# Side-chain replacements in a minibinder against an Alistipes integrase-like protein

The target is a phage integrase SAM-like domain and Arm DNA-binding domain-containing protein from Alistipes.

Target sequence: MDAGVNILCYKSKTLANGAHPLMIRVCKDGKKKYVSLGVSVLPQFWDFTKNQPKKNCPNKAYIEKIIADKSSEFAERIIELKAEKKEFTATTQTERLTESTRARRTVGEVFQSQIENLKQTGRTGYALSHQEVYNSLLKFNGHLNIYFSEIDTVWLKPYETWLRGQGFSENTIGRRFRTLRAVYNVA

Starting binder sequence: SNELMFQLFFAATLRWLETGDDTAYDAFMEVLEAQPELYEKFVNNEEITDEEFEAFEAEFFRKLAEHQ

A model of the two together, with the target as the first chain:
Amino acid sequence: MDAGVNILCYKSKTLANGAHPLMIRVCKDGKKKYVSLGVSVLPQFWDFTKNQPKKNCPNKAYIEKIIADKSSEFAERIIELKAEKKEFTATTQTERLTESTRARRTVGEVFQSQIENLKQTGRTGYALSHQEVYNSLLKFNGHLNIYFSEIDTVWLKPYETWLRGQGFSENTIGRRFRTLRAVYNVA
Amino acid sequence: SNELMFQLFFAATLRWLETGDDTAYDAFMEVLEAQPELYEKFVNNEEITDEEFEAFEAEFFRKLAEHQ
Repeated sequence: MDAGVNILCYKSKTLANGAHPLMIRVCKDGKKKYVSLGVSVLPQFWDFTKNQPKKNCPNKAYIEKIIADKSSEFAERIIELKAEKKEFTATTQTERLTESTRARRTVGEVFQSQIENLKQTGRTGYALSHQEVYNSLLKFNGHLNIYFSEIDTVWLKPYETWLRGQGFSENTIGRRFRTLRAVYNVA
Repeated sequence: SNELMFQLFFAATLRWLETGDDTAYDAFMEVLEAQPELYEKFVNNEEITDEEFEAFEAEFFRKLAEHQ
């Protein structure tokens, strides 16, 4: 175990039945983080000096198996990380789930999809407004091969300043931001 | 669905170990600790419904996106 893995009964959290969760403590760069083992134990059944279940602990063999299995699984993932320098063998589930939260569609793709939908449903005035925002974002940024996760307050402030520099009225700027927010919420 | 939740937790922890970026770990724990009943199920490896997992997953990714 290269990551300084310690198994502990986590006394900082007390569950409703008085038990404490069993955790792996991981230390890195002066930070401590705790990884749940998926089992808890009453403090009267835990030997805090040896960091193991007492002889009289109910389900002792099961608890020991969980500790061994989860520690081995975690150790294997750490070994894979070091050996391959890949962010991902342990992160395959995270990558899939991250994509479900943010559409893989770029800003350009979402705008084009929305414009087409508005045209097909007879909302041509809204389609024009969306096209105007699309065009202004493209002119400002140079491309729209970016994701909405990249469009935050820090990104938006220069865009607003740029729009004012183009001579647009406050009413026009306000309409464009409402349109951008509508497309952002669809994404 | 408790297995997927545990895999997500491992993935967040390993991202921190690999890159030093602990935003996914912090997001996971923030969302989980806001729900004491789900926290207890998680630390005891108790089954959760698909609806419970999907709700947690949505809130976790929403929180994570705020840190990106």

Every structure and binding outcome described here is computed rather than measured.

## Binder helices 1 and 2

The first mutant is L8F+A11S+E18Y, in helix 1. Binder Leu8 and Ala11 have no lasting target contact, while Glu18 grazes target Leu81, Lys85 and Lys86. Predicted stability is essentially unchanged, so the starting design remains the reference, the best design so far. In a shifted pose, Phe8 meets target Thr153 and Lys157, Ser11 meets target Asp152, and Tyr18 rests on target Leu81. These added contacts bring no evident benefit.

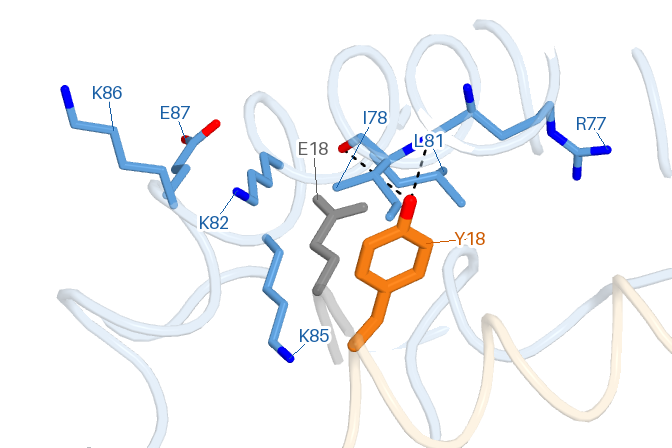
E18Y is shown with the old side chain in gray, the new one in orange and target residues, including Leu81, Lys85 and Lys86, in blue. These views use one predicted model apiece and draw its polar contacts as dashes; the text counts only contacts that most of the models share.

In D22E+Y25E+F61L, all the replaced residues touch the target. Binder Asp22, in a loop, forms salt bridges with target Lys31 and Lys33. Tyr25 in helix 2 lies against target Lys33 and hydrogen-bonds to the backbone of target Tyr34, and Phe61 in helix 4 contacts target Thr98. The mutant is predicted to destabilize the complex severely. No reliable pose emerges, so disruption around the target lysines is only a possible explanation.

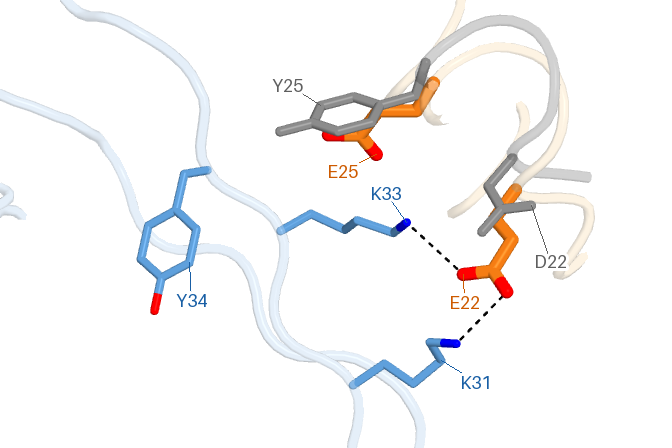
D22E and Y25E appear beside target Lys31, Lys33 and Tyr34.

L8F+F10W+E18N combines the peripheral positions 8 and 18 with binder Phe10, which sits against target Val35, Glu73 and Phe74. The complex is predicted to be about as stable as before, and the reference stands. Trp10 contacts target Val35, Phe74 and Arg77, Phe8 reaches target Leu128, and Asn18 meets target Leu81. Binder Val43 gains a backbone hydrogen bond to target Ser36 while binder Thr13 loses target Phe74, so gains and losses may cancel.

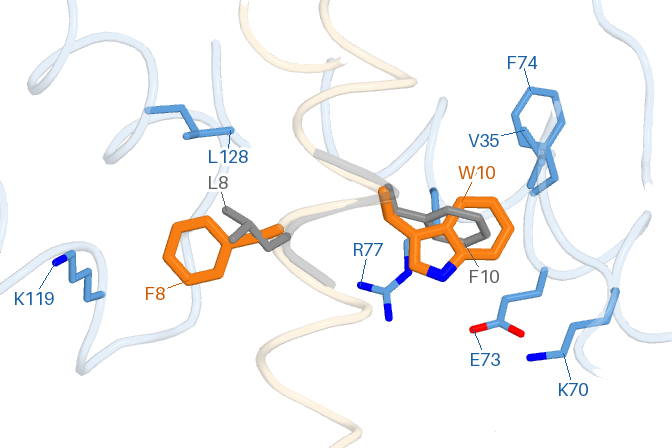
F10W and L8F are drawn with target Val35, Phe74, Arg77 and Leu128.

L4E replaces a helix 1 leucine that has no regular partner on the target. It is predicted to destabilize the complex. Glu4 finds no partner either, and binder Gln7 gains a hydrogen bond to target Glu73, so the contacts do not explain the loss.

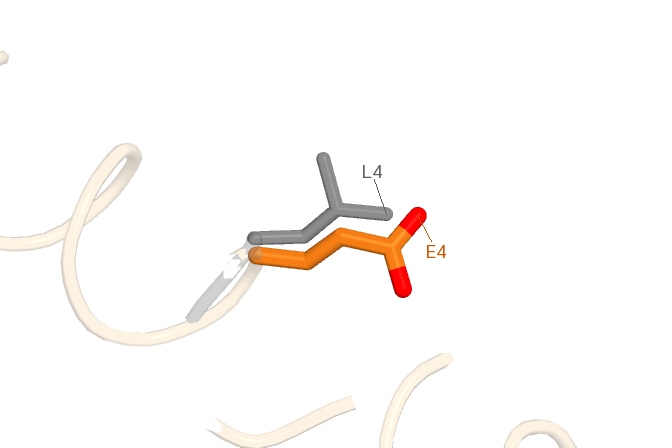
L4E is shown with no target residue close enough to draw.

L17F enlarges a helix 1 side chain that rests on target Val26 and Lys28. The prediction is a destabilized complex. Phe17 keeps both partners, adds target Ala3 and Ile78, and makes a backbone hydrogen bond to target Lys28. The ring may fit less comfortably than leucine, although the contacts themselves reveal no penalty.

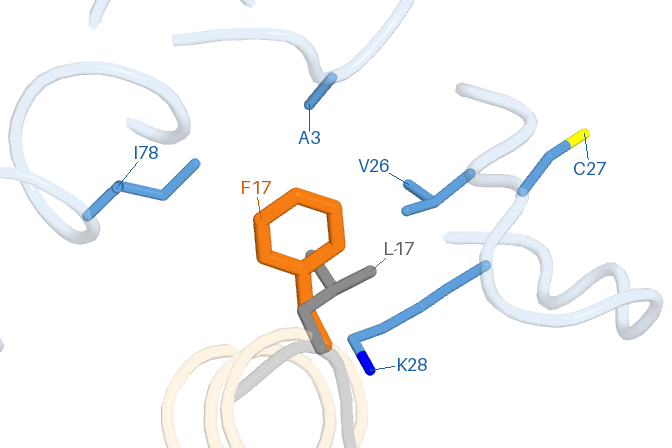
L17F lies among target Ala3, Val26, Lys28 and Ile78.

F10M removes the binder ring that lies against target Val35, Glu73 and Phe74. This replacement is predicted to stabilize the complex, and the mutant becomes the reference. The binder shifts, Met10 contacts only target Phe74, and binder Thr13 loses its contact with that residue. A flexible, nonpolar side chain may let helix 1 settle better than an aromatic ring does.

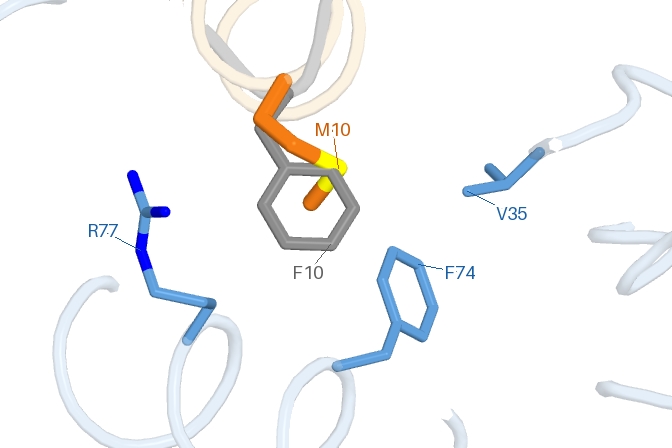
F10M is shown with target Val35, Phe74 and Arg77.

## Helix 4 and positions along helices 1 and 2

E57R, made on the Met10 reference, reverses the charge of a helix 4 residue with no persistent target contact. It is predicted to destabilize the complex. Arg57 hydrogen-bonds to target Thr101, but the pose moves, bringing binder Glu3 near target Glu73 and removing the packing of binder Glu40 on target Ala16. Those changes may outweigh the new bond in this background.

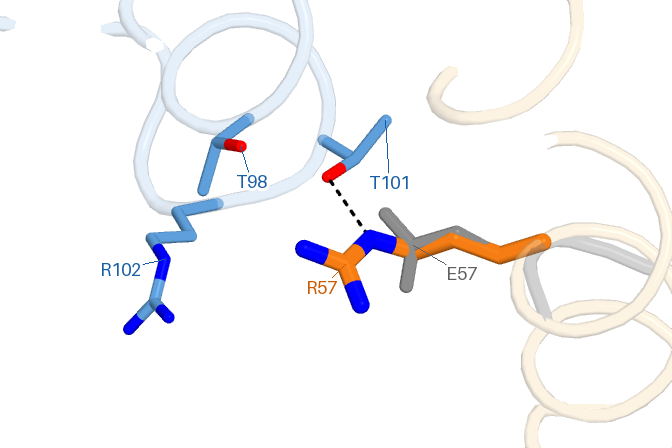
E57R appears near target Thr98, Thr101 and Arg102.

E18I+Y25F+L64V alters binder Glu18, which now rests on target Leu81, Tyr25, which engages target Lys33 and Tyr34, and Leu64, which lacks a regular partner. Strong destabilization is predicted, and the binder cannot be placed with confidence. Phenylalanine lacks the hydroxyl that can bond to the backbone of target Tyr34, a plausible cost that cannot be separated from the other replacements.

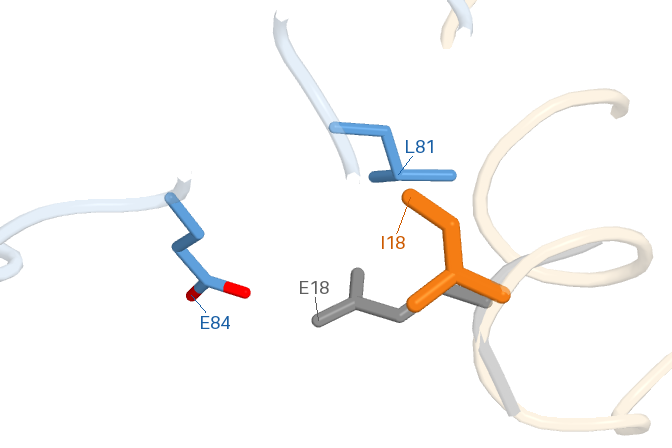
E18I is overlaid on the earlier pose beside target Leu81 and Glu84.

A11E puts a charge on helix 1 where alanine only brushes target Thr124. The complex is predicted to be destabilized. Glu11 forms a salt bridge with target Arg77 and touches target Gly125, but the binder moves. Binder Asp22 loses its bridge to target Lys31, and helix 3 loses packing on target Leu15 and Ala16, suggesting that the new ion pair comes at the expense of established contacts.

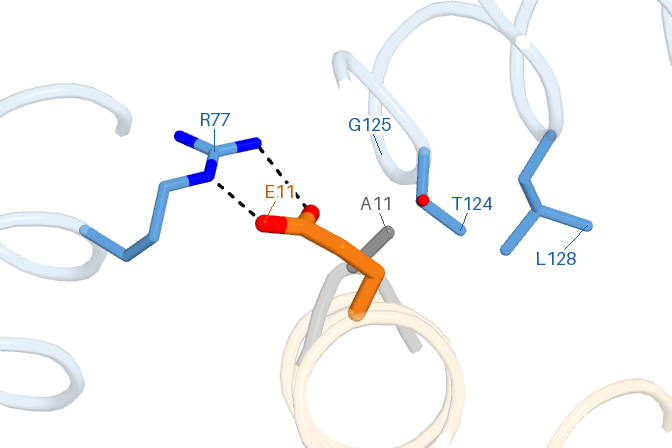
A11E is drawn with target Arg77, Thr124 and Gly125.

Y25W+F61R+Q68R replaces the binder tyrosine at target Lys33 and Tyr34, along with binder Phe61 and Gln68, neither of which holds a target contact in this reference. The combination is predicted to destabilize the complex greatly. In the altered pose, Trp25 stays on target Lys33 but lacks the backbone hydrogen bond, Arg61 skims target Glu95 and Thr98, and Arg68 remains free. The missing bond may contribute, as may the added positive charges.

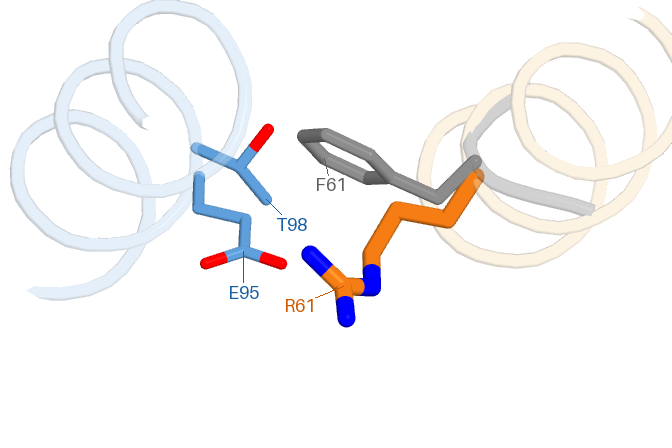
F61R is shown near target Glu95 and Thr98.

In Q7F+M10Q+E40R, binder Gln7 starts without a steady partner, Met10 contacts target Phe74, and Glu40 in helix 3 lies on target Leu15 and Ala16, bonding to the latter's backbone. A large destabilization is predicted. The pose shifts, Phe7 finds no partner, Gln10 only grazes target Glu73 and Arg77, and Arg40 scarcely reaches target Leu15. Lost nonpolar packing and the lost hydrogen bond could both be responsible.

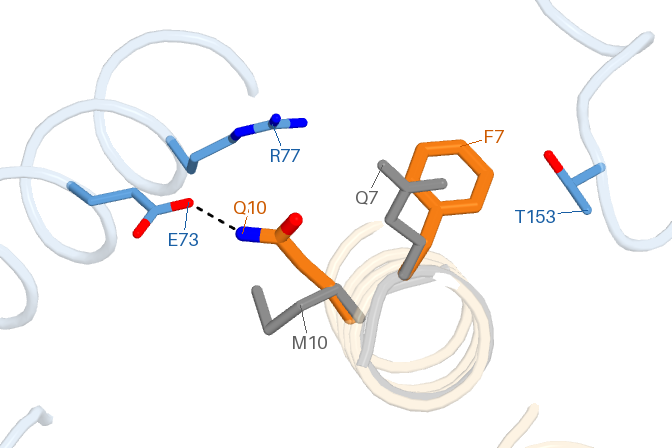
Q7F and M10Q appear with target Glu73, Arg77 and Thr153.

## The target strands and their surroundings

L4E+F9N+E57R changes binder Phe9, which lies on target Val35, together with binder Leu4 and Glu57, which have no lasting contacts. The mutant is predicted to stabilize the complex, and all three replacements join Met10 in the reference. Asn9 retains the Val35 contact and hydrogen-bonds to the backbone of target Tyr34 and Ser36, while Glu4 and Arg57 stay unengaged. The shifted pose also sets binder Phe6 against target Val35 and Lys70.

An amide can both donate and accept hydrogen bonds, which suits an exposed strand backbone. That is a plausible explanation, since L4E and E57R were each unfavorable alone, but F9N is not tested separately and the gain belongs to the combination.

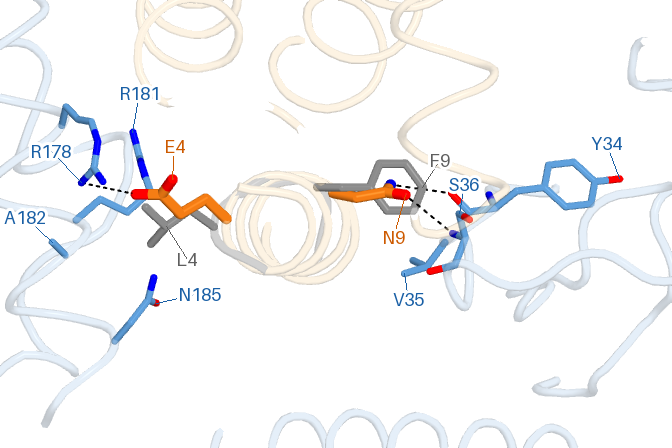
F9N and L4E are shown with target residues including Tyr34, Val35 and Ser36.

Y25Q exchanges the binder tyrosine that lies on target Lys33 and bonds to the backbone of target Tyr34. Predicted stability hardly changes, and Tyr25 is retained. Gln25 preserves both interactions in a shifted pose, suggesting that reach and a suitable hydrogen-bond donor matter more here than an aromatic ring.

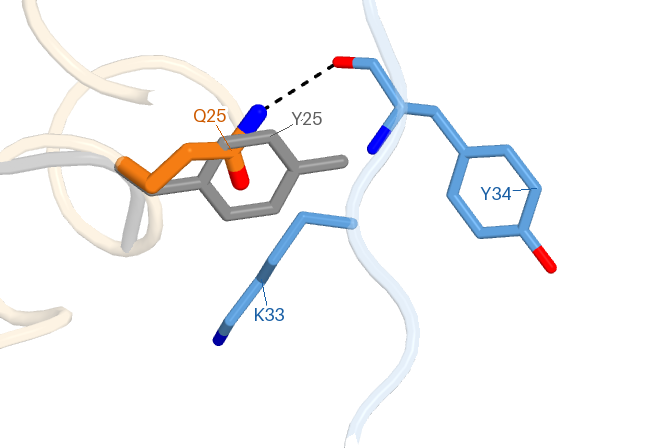
Y25Q lies beside target Lys33 and Tyr34.

R15L removes a helix 1 arginine that contacts target Val154. It is predicted neither to stabilize nor to destabilize the complex appreciably, and is not kept. The binder shifts and Leu15 only brushes target Gln93 and Leu97, probably burying too little surface to matter.

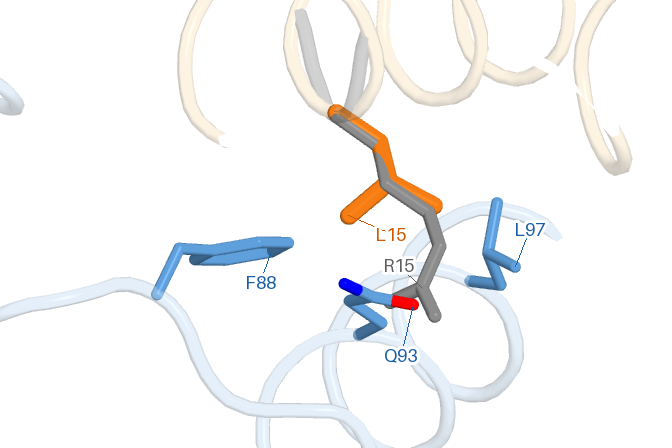
R15L is drawn with target Phe88, Gln93 and Leu97.

N45Q lengthens a binder loop residue that pairs backbone to backbone with target Gly38 and hydrogen-bonds to target Tyr62. The predicted effect is neutral, leaving the reference in place. With the pose shifted, Gln45 keeps the backbone pairing and trades the Tyr62 bond for packing on target Gly38. The tolerance may reflect a contact made mainly through the main chain.

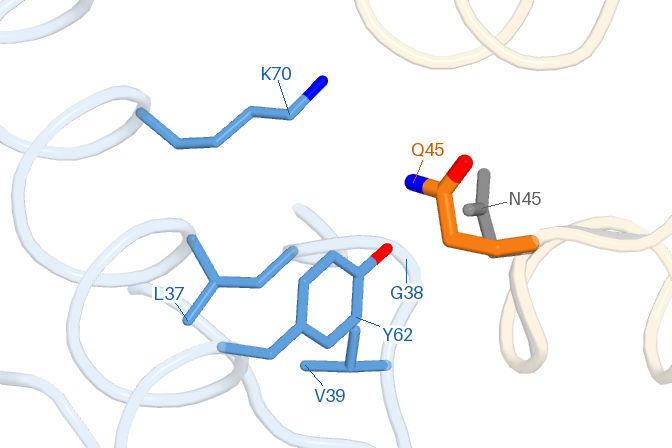
N45Q appears near target Gly38, Val39 and Tyr62.

## Acidic binder residues at the rim

E3Q neutralizes a helix 1 glutamate that forms a salt bridge with target Lys70 but also sits near the like charge of target Glu73. The complex is predicted to be about equally stable, so Glu3 stays. Gln3 hydrogen-bonds to both target residues in an adjusted pose, and relief of repulsion may roughly offset the lost salt bridge.

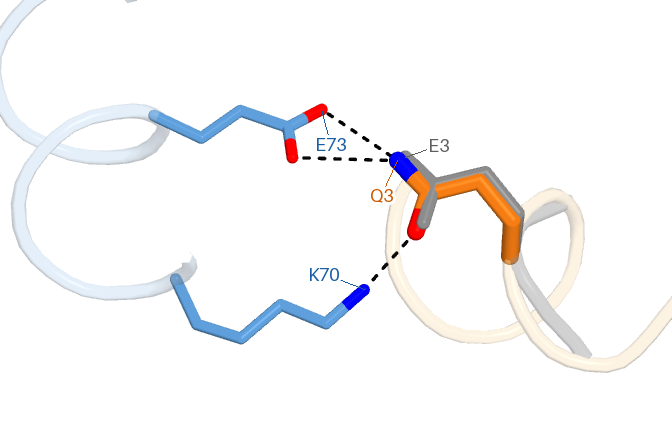
E3Q is shown with target Lys70 and Glu73.

E40D shortens the helix 3 side chain that touches target Leu15 and bonds to the backbone of target Ala16. It is predicted to stabilize the complex and is carried into the reference. As the pose shifts, Asp40 keeps the Leu15 contact and exchanges the backbone bond for a salt bridge with target Lys13. The shorter acid probably positions its charge better, enough to offset binder Val43 losing contact with target Leu15.

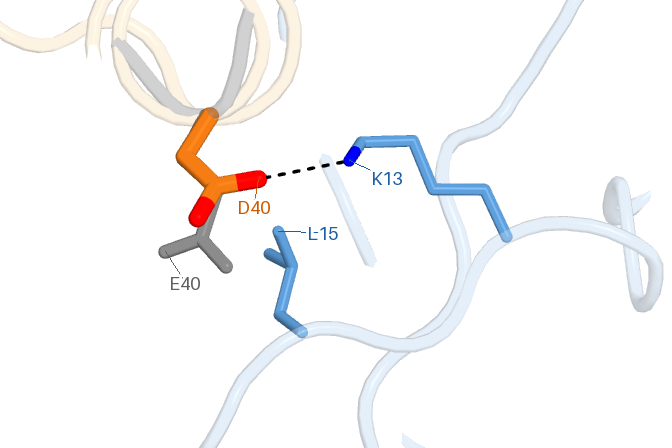
E40D lies next to target Lys13 and Leu15.

E18D shortens the helix 1 glutamate resting on target Leu81. No appreciable change in stability is predicted, and Glu18 is retained. Asp18 keeps that contact and adds a salt bridge with target Lys85, which may be too exposed to solvent to contribute much.

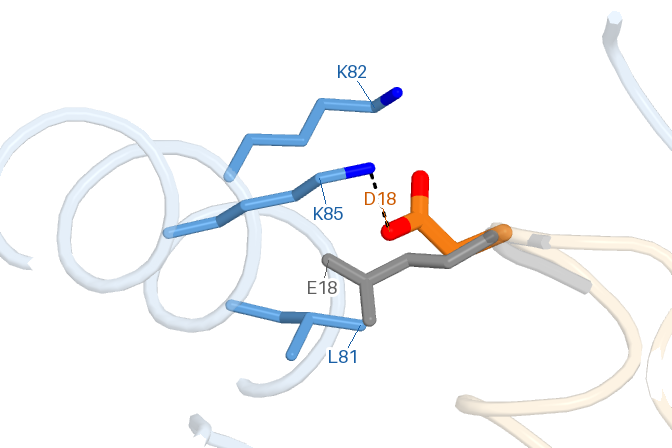
E18D is drawn with target Leu81, Lys82 and Lys85.

## The interface as a whole

The best design carries L4E+F9N+M10 in helix 1, with Met10 coming from F10M, together with E40D+E57R. These replacements are predicted to stabilize the complex greatly relative to the start, and the interface is modelled with confidence.

Final binder sequence: SNEEMFQLNMAATLRWLETGDDTAYDAFMEVLEAQPELYDKFVNNEEITDEEFEAFRAEFFRKLAEHQ

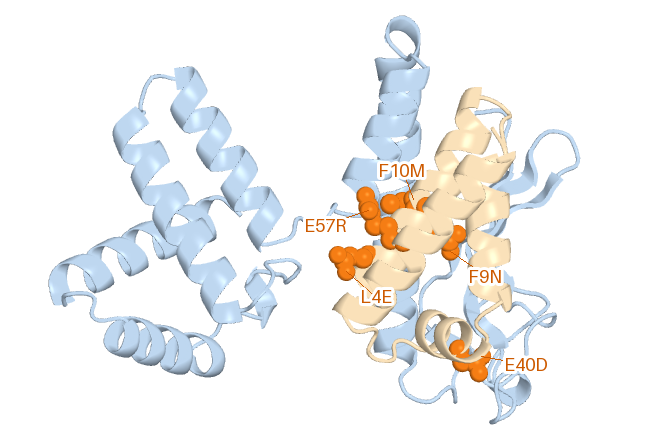
The final complex shows the target in pale blue and the binder in pale orange, with side chains that differ from the start as orange spheres.

The predictions favor a largely nonpolar helix 1 face, with binder Phe6, Met10, Thr13, Leu14, Trp16 and Leu17 covering target Val26, Val35, Phe74, Ile78 and Leu81. Methionine is preferred to phenylalanine at position 10, as is leucine at position 17. Beside this face, the models favor hydrogen bonds to the target backbone: asparagine at position 9, supported only in combination with Glu4 and Arg57, and tyrosine or glutamine at position 25. The main chain of binder Val43 and Asn45 adds pairing with target Val39 and Gly38.

Acidic side chains suit the target's lysines, with binder Asp22 at target Lys31 and Lys33, binder Asp26 at target Lys33, and aspartate rather than glutamate at position 40 for target Lys13. Binder positions 3, 15, 18 and 45 tolerate some variation without predicted gain.

The predictions disfavor glutamate at position 11, as well as combinations that remove the hydrogen bond at position 25 or that make position 10 polar while reversing the charge at 40. Extra contacts alone are a poor guide to predicted stability, particularly when the binder gives up established ones to make them.